A tryptophan, set in a helix just beyond a glycine-glycine-proline turn, marked the binding site on this target, an antibiotic biosynthesis monooxygenase from Chloroflexota.

Target sequence: MEVPIVITEVAIFTALPGKDDQLGHAILQGLDIVRQHSECITAHATRCIEQPGRYMVNIVWTSLEAHTVDFRGGPLFPQWRGYIDGLIEGSAEIFHYQPF

Starting minibinder, 82 residues: SSELERQFEPFYREAMRLQDEAFALTRKLANLDPNDPAYRAEEARTKRELNETTKQLLRLFKENPKLHEMFKQKMGEMPDLF

Backbone model:
């Protein structure tokens, strides 16, 4: 019997000037979309105290490909984009973490 | 196969068209003003359109499982921006 290795996505978002609160609200709405994905185990966000326009999103997936392939190539991804795009400076800083 | 590769281009165009439509409808929904007297009607209409677009995406993917696998691999090769 093989136990699946869960993967934690950590994404850092930085709001465009004047968009701090709007981005936070949009992230929460977007996470309701992400949670609908069958391979999403948990999802939450926190706001950086030192830089209030900076947010950390933590999403636990059943695999790396659940995020990078299935979610991004599935029907929910355009909705996630629809909440986030236009509110962030540059792109998200995204890394994936495995148990050790 | 070369037949699957020839079928991929129109599949990709349709998948992207539907994804762009779902994106636009989601942005519209996110930007509705709750204090607008038309809010409830516009919210309901936009949600219905988004649901229909999403059903079309799901149908496209379900009816073309090998092409959908190719689509997912292509999306996974692109930079992760969100």
């Amino acid at each position: 019997m093989e136990v699946p290795i869960v993967i934690t996505e950590v994404a850092i978002f930085t709001a465009l000037p004047g968009k701090d609160d709007q981005l936070g609200h949009a992230i929460l709405q977007g996470l309701d979309i992400v949670r609908q994905h069958s391979e999403c185990i948990t999802a939450h966000a926190t706001r950086c105290i030192e830089q209030p326009g900076r947010y950390m999103v933590n999403i636990v997936w059943t695999s790396l490909e659940a995020h990078t392939v299935d979610f991004r190539g599935g029907p929910l991804f355009p909705q996630w984009r629809g909440y986030i795009d236009g509110l962030i400076e540059g792109s998200a800083e995204i890394f994936h973490y495995q148990p050790f | 196969s070369s037949e699957l590769e020839r079928q991929f281009e129109p599949f990709y165009r349709e998948a992207m068209r539907l994804q762009d439509e779902a994106f636009a409808l989601t942005r519209k929904l996110a930007n509705l003003d709750p204090n607008d007297p038309a809010y409830r009607a516009e919210e309901a209409r936009t949600k219905r359109e988004l649901n229909e677009t999403t059903k079309q995406l799901l149908r496209l993917f379900k009816e073309n499982p090998k092409l959908h696998e190719m689509f997912k691999q292509k999306m996974g090769e692109m930079p992760d921006l969100f």

All structures and effects on binding were computed, not measured. The binder's first helix lay along the target from P78 to D85, its second covered target P75, and its third met target V69, D70, R72 and G73. Its tail placed binder F82 against target W80. Each variant was made from the template, the best design up to that point, and mutation positions always refer to the binder.

The first variant combined K to T at position 72 with M to V at position 75, both in the third helix. The lysine had touched target V69 and G73 and formed a salt bridge with D70, while the methionine had touched target G73 and made a backbone hydrogen bond to R72. Relative to the template, the pair weakened the predicted association. The salt bridge disappeared, and the valine kept the backbone bond but leaned on target R72 instead of G73. Either mutation could have been responsible.

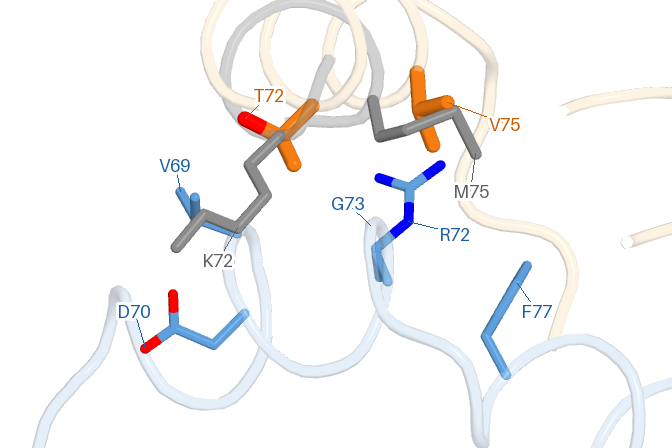
K to T at position 72 and M to V at position 75 near target V69, D70, R72 and G73, with old side chains gray, new ones orange and target residues blue. Each close-up shows one of several predicted models, with close polar atoms joined by dashes; the text follows the consensus of the predictions, so the two can differ.

L to D at position 57 replaced a second-helix leucine that had rested on target P75. The computed verdict for binding was severe impairment. The aspartate still reached that proline, but first-helix contacts shifted, and binder H68 and K72 lost hold of target G73. A carboxylate was probably costly to shield from water beside a nonpolar ring.

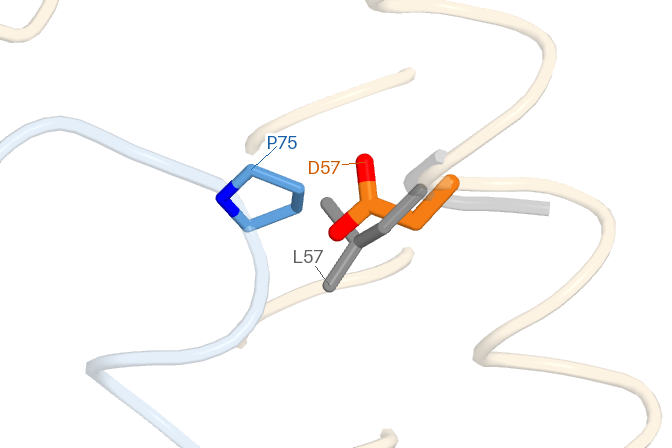
L to D at position 57 beside target P75, with the old binder laid onto the new pose.

L to F at position 50 enlarged a second-helix residue that had touched target Q79. This variant's predicted affinity sank far below the template's. It could not be placed reliably on the target, so crowding by the rigid ring remained only a guess.

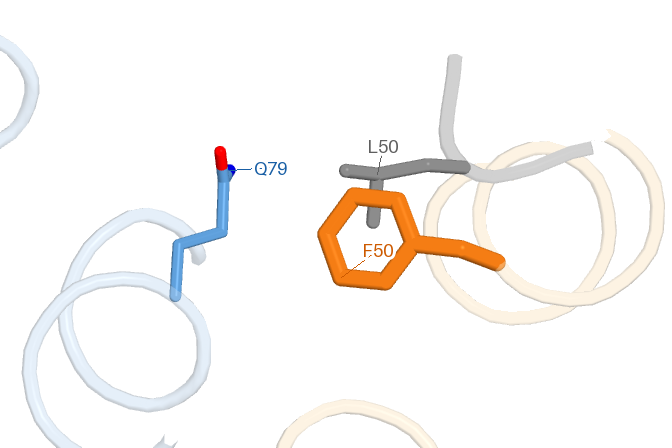
L to F at position 50 beside target Q79.

L to P at position 57 again replaced the leucine lying against target P75. The variant was predicted to preserve affinity. The new proline only grazed its partner, binder F61 lost target P75, and binder M75 gained target F77. Since even a residue that usually strains helices was tolerated, the aspartate's penalty seemed to come from its charge more than from the missing leucine. The template was kept, as it was after every tie.

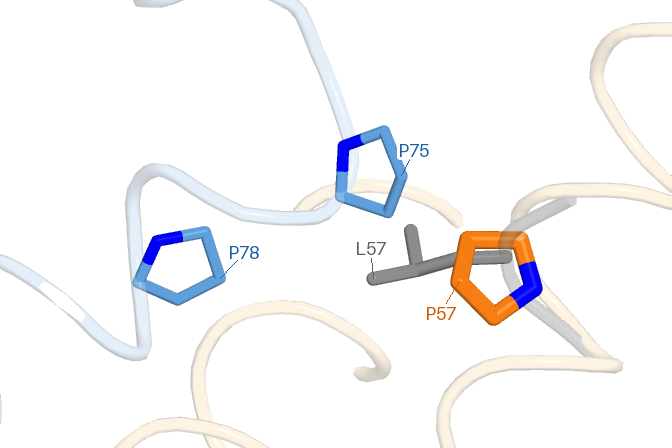
L to P at position 57 near target P75 and P78.

M to N at position 75 changed the third-helix methionine that had met target R72 and G73. Relative to the template, it greatly weakened the modelled association. No dependable pose emerged, though a short polar amide was plausibly a poor substitute for a flexible nonpolar chain.

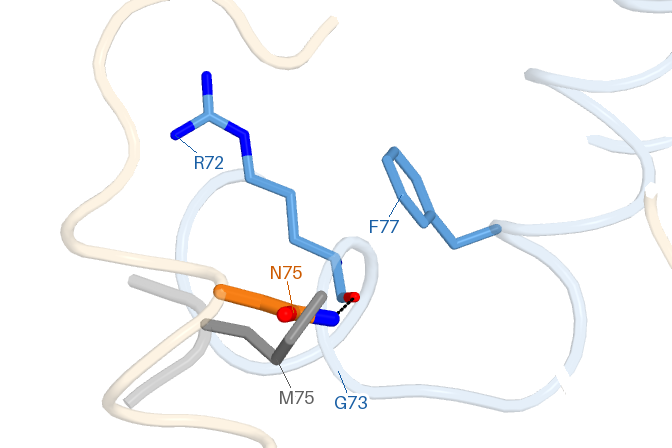
M to N at position 75 near target R72, G73 and F77.

D to E at position 80 lengthened an acidic tail residue that had lain against target R72 and I94. The predicted verdict was essentially no change. The glutamate kept both contacts and added a hydrogen bond to target H67, which perhaps gained little over bonding to water.

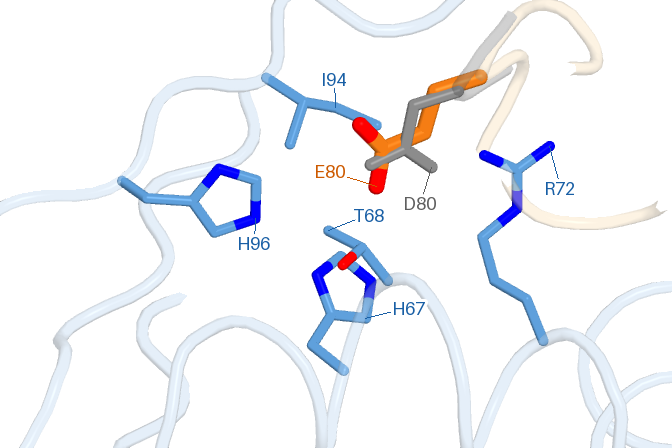
D to E at position 80 near target H67, R72 and I94.

D to R at position 20 came with H to V at position 68. The first-helix aspartate had only brushed target R81, and the third-helix histidine had hydrogen-bonded to the backbone of target G73. Expected affinity fell far below the template's. With no trustworthy pose, contacts could not explain the drop, and the charge reversal could not be separated from the loss of the histidine.

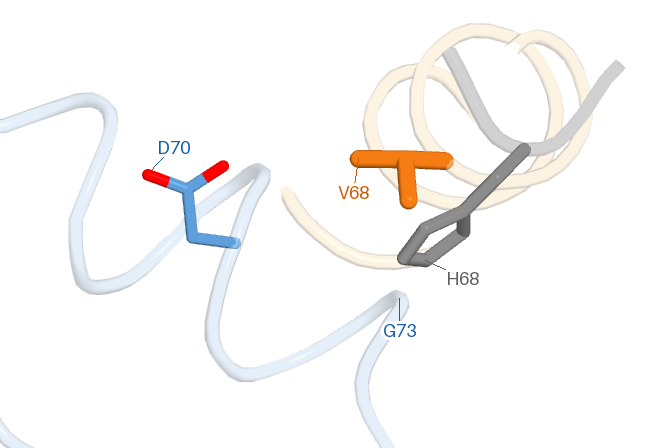
H to V at position 68 near target D70 and G73, with the variant laid onto the earlier design's pose.

L to I at position 29 was paired with K to L at position 72. The first-helix leucine had skimmed target Y83, and the lysine had engaged target V69, D70 and G73. The variant was computed to be affinity-preserving. The isoleucine stayed peripheral, while the new leucine kept target V69 and G73 without the salt bridge. Binder F61 and H68 also lost their contacts. The bridge thus looked dispensable, at least with leucine in its place.

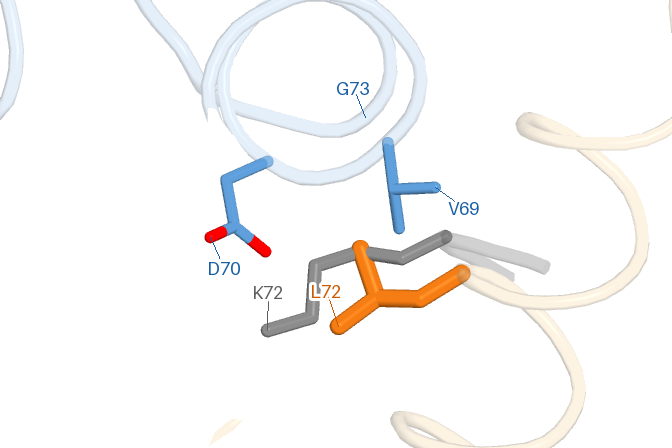
K to L at position 72 near target V69, D70 and G73.

D to N at position 20 neutralized the aspartate at the fringe of target R81. It left the predicted association about where the template had it. The asparagine made no lasting contact, suggesting that this position did not need a negative charge.

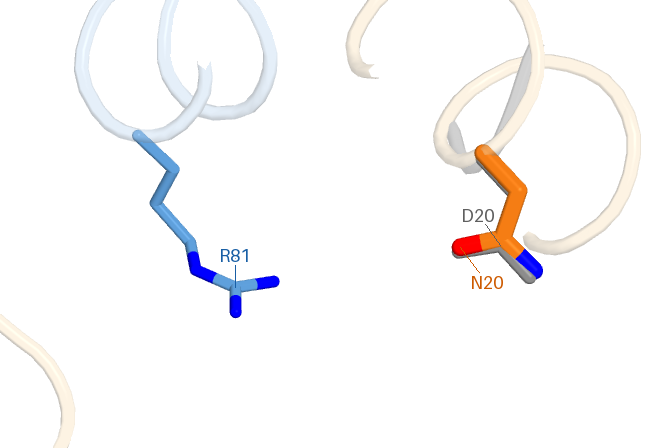
D to N at position 20 near target R81.

H to Q at position 68 exchanged the histidine bonded to the backbone of target G73. The modelled verdict was impairment. The glutamine found no stable partner, and binder F61 slipped off target P75. Because the same hydrogen bond had vanished harmlessly in the variant with leucine at 72, the histidine ring may also have helped to organize the binder locally.

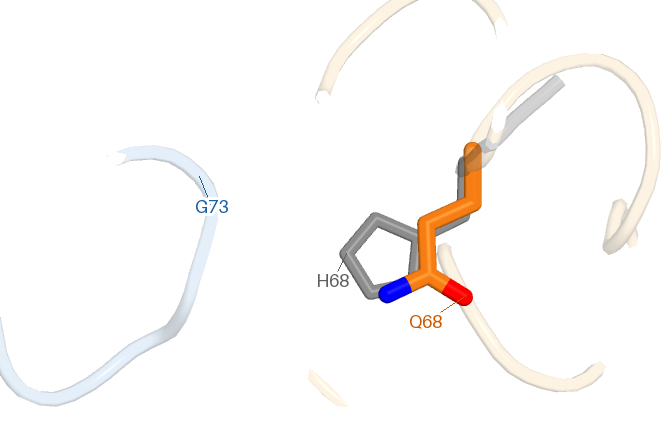
H to Q at position 68 beside target G73.

A to V at position 22 added bulk to a first-helix residue facing target P78. Predicted affinity stayed roughly level with the template's. The valine reached both P78 and Q79 of the target, but binder L50 lost target Q79, so one contact may simply have displaced another.

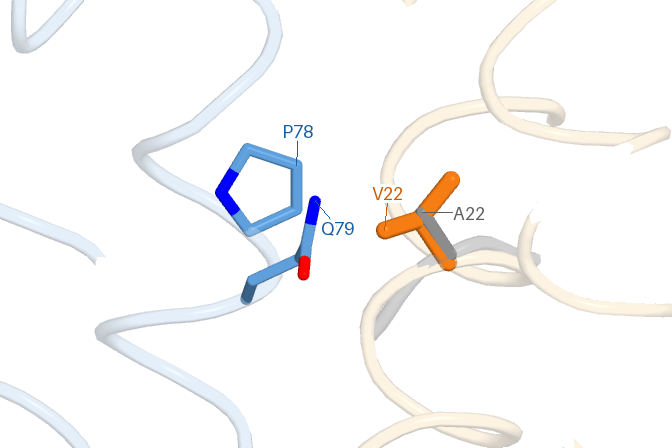
A to V at position 22 near target P78 and Q79.

Q to P at position 19 and R to D at position 27 both altered the first helix. The glutamine had touched target P78 and bonded to the G74 backbone, while the arginine had touched target G82 and bonded to the D85 backbone. The variant was predicted to lower affinity sharply, and its placement was uncertain. Proline could have distorted the helix, or aspartate could have repelled target D85, but neither was tested alone.

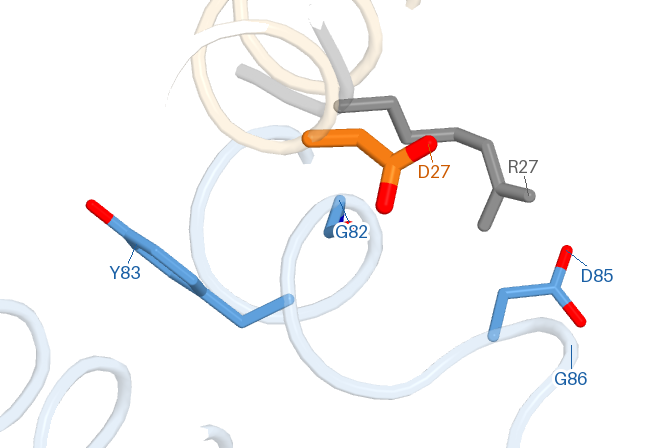
R to D at position 27 near target G82, Y83 and D85, with the variant laid onto the earlier design's pose.

F to I at position 23 replaced a first-helix ring that had spanned target R81, G82 and D85. Relative to the template, it strengthened the predicted association, and this variant became the template. The isoleucine sat on target P78 and R81. Binder M75 gained target F77, and the backbone bonding to target R72 passed from binder M75, M78 and P79 to L81. The smaller branched side chain probably fitted the target helix better and let the tail resettle.

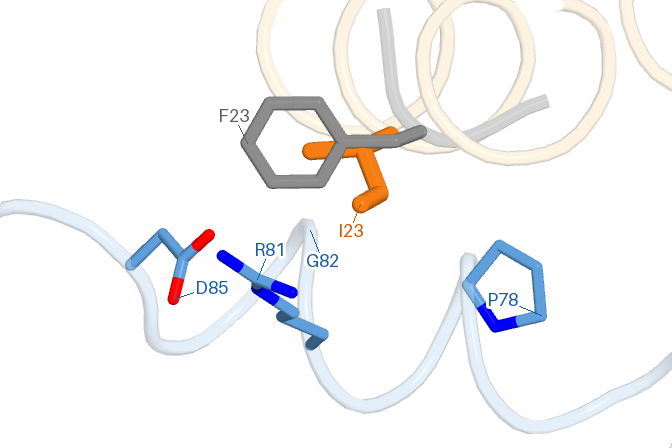
F to I at position 23 near target P78, R81, G82 and D85.

F to M at position 82 changed the terminal residue, which in the new template had nestled among target F13, W80, R81, I84 and A92, its backbone bonded to H67 and W80. The computed verdict was no appreciable change. The methionine lost target A92 and the bond to W80 but kept the rest, suggesting that this pocket accepted nonpolar bulk without requiring a ring.

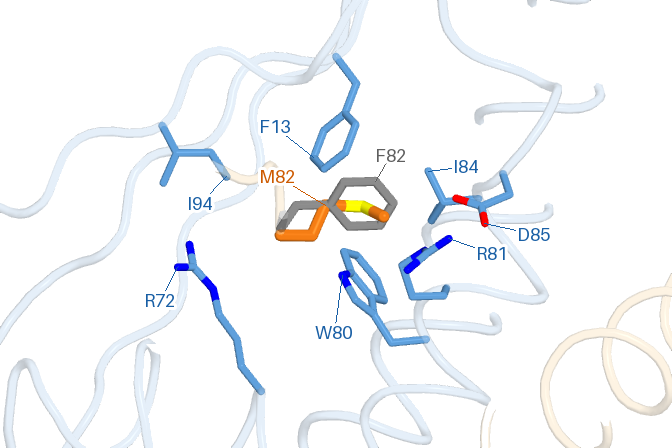
F to M at position 82 near target F13, W80, R81 and I84.

Q to Y at position 19 was joined by F to W at position 61. By then the glutamine touched only target P78, and the second-helix phenylalanine covered target G74 and P75. Predicted affinity rose above the template's, and both mutations were carried forward. The tyrosine lay on target G74, F77 and P78 and hydrogen-bonded to the R72 and G74 backbone, while the tryptophan extended its cover to target G73. Binder G76 gained a backbone bond with target T68, and binder L57 left target P75. Glycines leave the main chain exposed, which likely suited broad rings, although neither mutation could be credited alone.

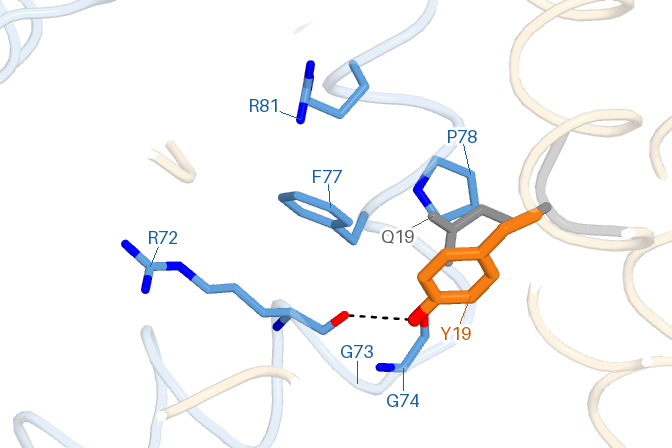
Q to Y at position 19 near target R72, G74, F77 and P78.

A to G at position 30 removed a first-helix methyl group that had touched target Y83. The variant was modelled as affinity-preserving. The glycine made only glancing contact with target Q29 and Y83, so the methyl had apparently contributed little.

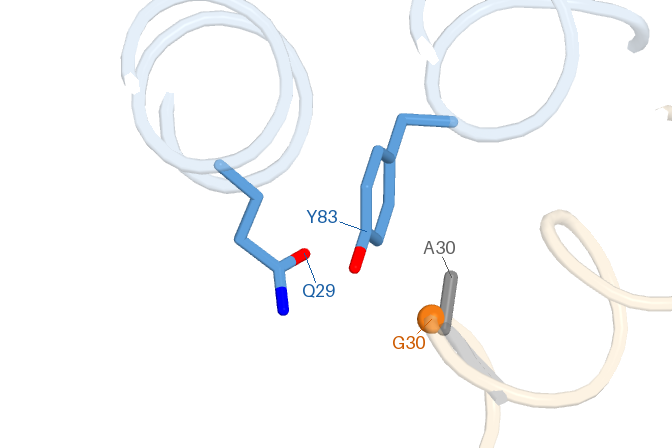
A to G at position 30 near target Q29 and Y83.

L to S at position 81 replaced a tail leucine that had rested on target R72 and F77, with a backbone bond to the arginine. It did not noticeably alter the predicted association. The serine kept both interactions with target R72 but lost F77. Binder G76 lost its bond to target T68, while binder D80 gained one to target S91. These changes may have cancelled, or the backbone may have mattered more than the side chain.

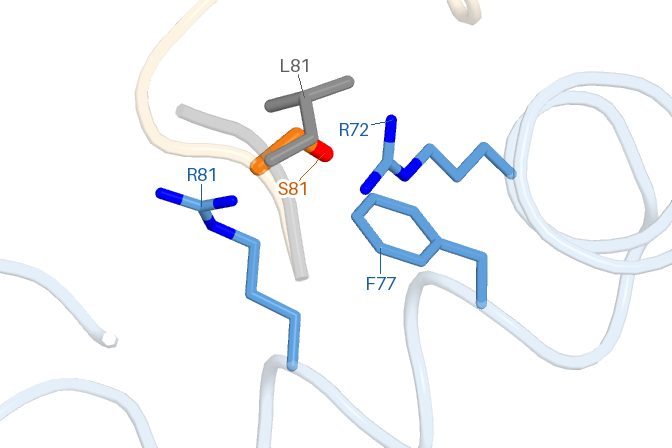
L to S at position 81 near target R72 and F77.

A to G at position 30 returned alongside L to K at position 60. The alanine had touched target Y83, whereas the second-helix leucine had no consistent target partner. The predicted verdict was little or no change. The glycine again grazed target Q29 and Y83, and the lysine stayed clear of the interface, probably leaving its charge in water.

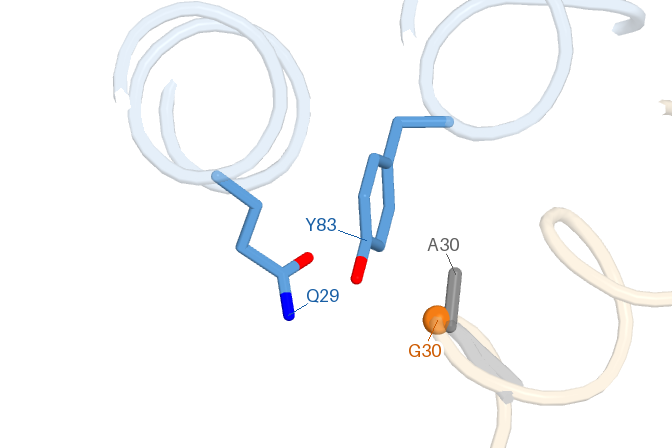
A to G at position 30 in the paired variant, near target Q29 and Y83.

W to F at position 61 was combined with F to N at position 71. The tryptophan had covered target G73, G74 and P75, and the third-helix phenylalanine had touched target G73. Expected affinity sank below the template's. The smaller ring reached only target G74 and the asparagine held no contact, although binder Y19 gained a bond to the backbone of target G73. Thinner aromatic cover over the turn was the likely cause, with each mutation's share unknown.

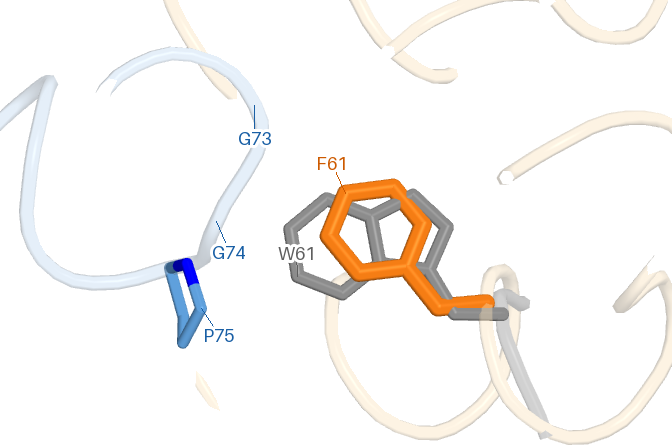
W to F at position 61 near target G73, G74 and P75.

The best design overall carried Q to Y at position 19, F to I at position 23 and F to W at position 61. It was predicted to bind better than the start, with a confidently modelled interface.

Final sequence: SSELERQFEPFYREAMRLYDEAIALTRKLANLDPNDPAYRAEEARTKRELNETTKQLLRLWKENPKLHEMFKQKMGEMPDLF

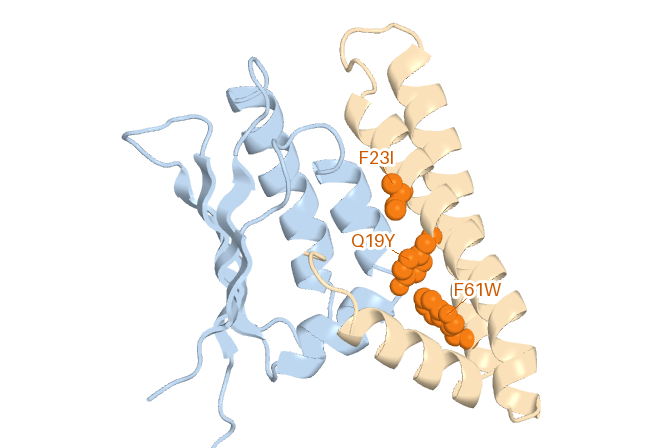
The final complex, with the target pale blue, the binder pale orange and side chains that differ from the start as orange spheres.

The predictions favored aromatic cover over the target's G73, G74 and P75 turn, supplied by binder Y19, W61 and F71, with binder Y19 and H68 bonding to exposed target backbone. They preferred isoleucine to phenylalanine at binder position 23, against target P78 and R81, and favored keeping leucine at 50 and methionine at 75. In the tail, the best design bonded its backbone to target R72 and filled the pocket beside target W80 from position 82, where phenylalanine and methionine served about equally.

Binder positions 22, 29, 30, 60, 80 and 81 tolerated the substitutions tried, and an extra contact alone did not ensure a predicted gain. The predictions disfavored a negative charge at 57, phenylalanine at 50, a short polar residue at 75 and glutamine at 68. They also went against four pairs: threonine at 72 with valine at 75, arginine at 20 with valine at 68, proline at 19 with aspartate at 27, and a smaller ring at 61 with no ring at 71.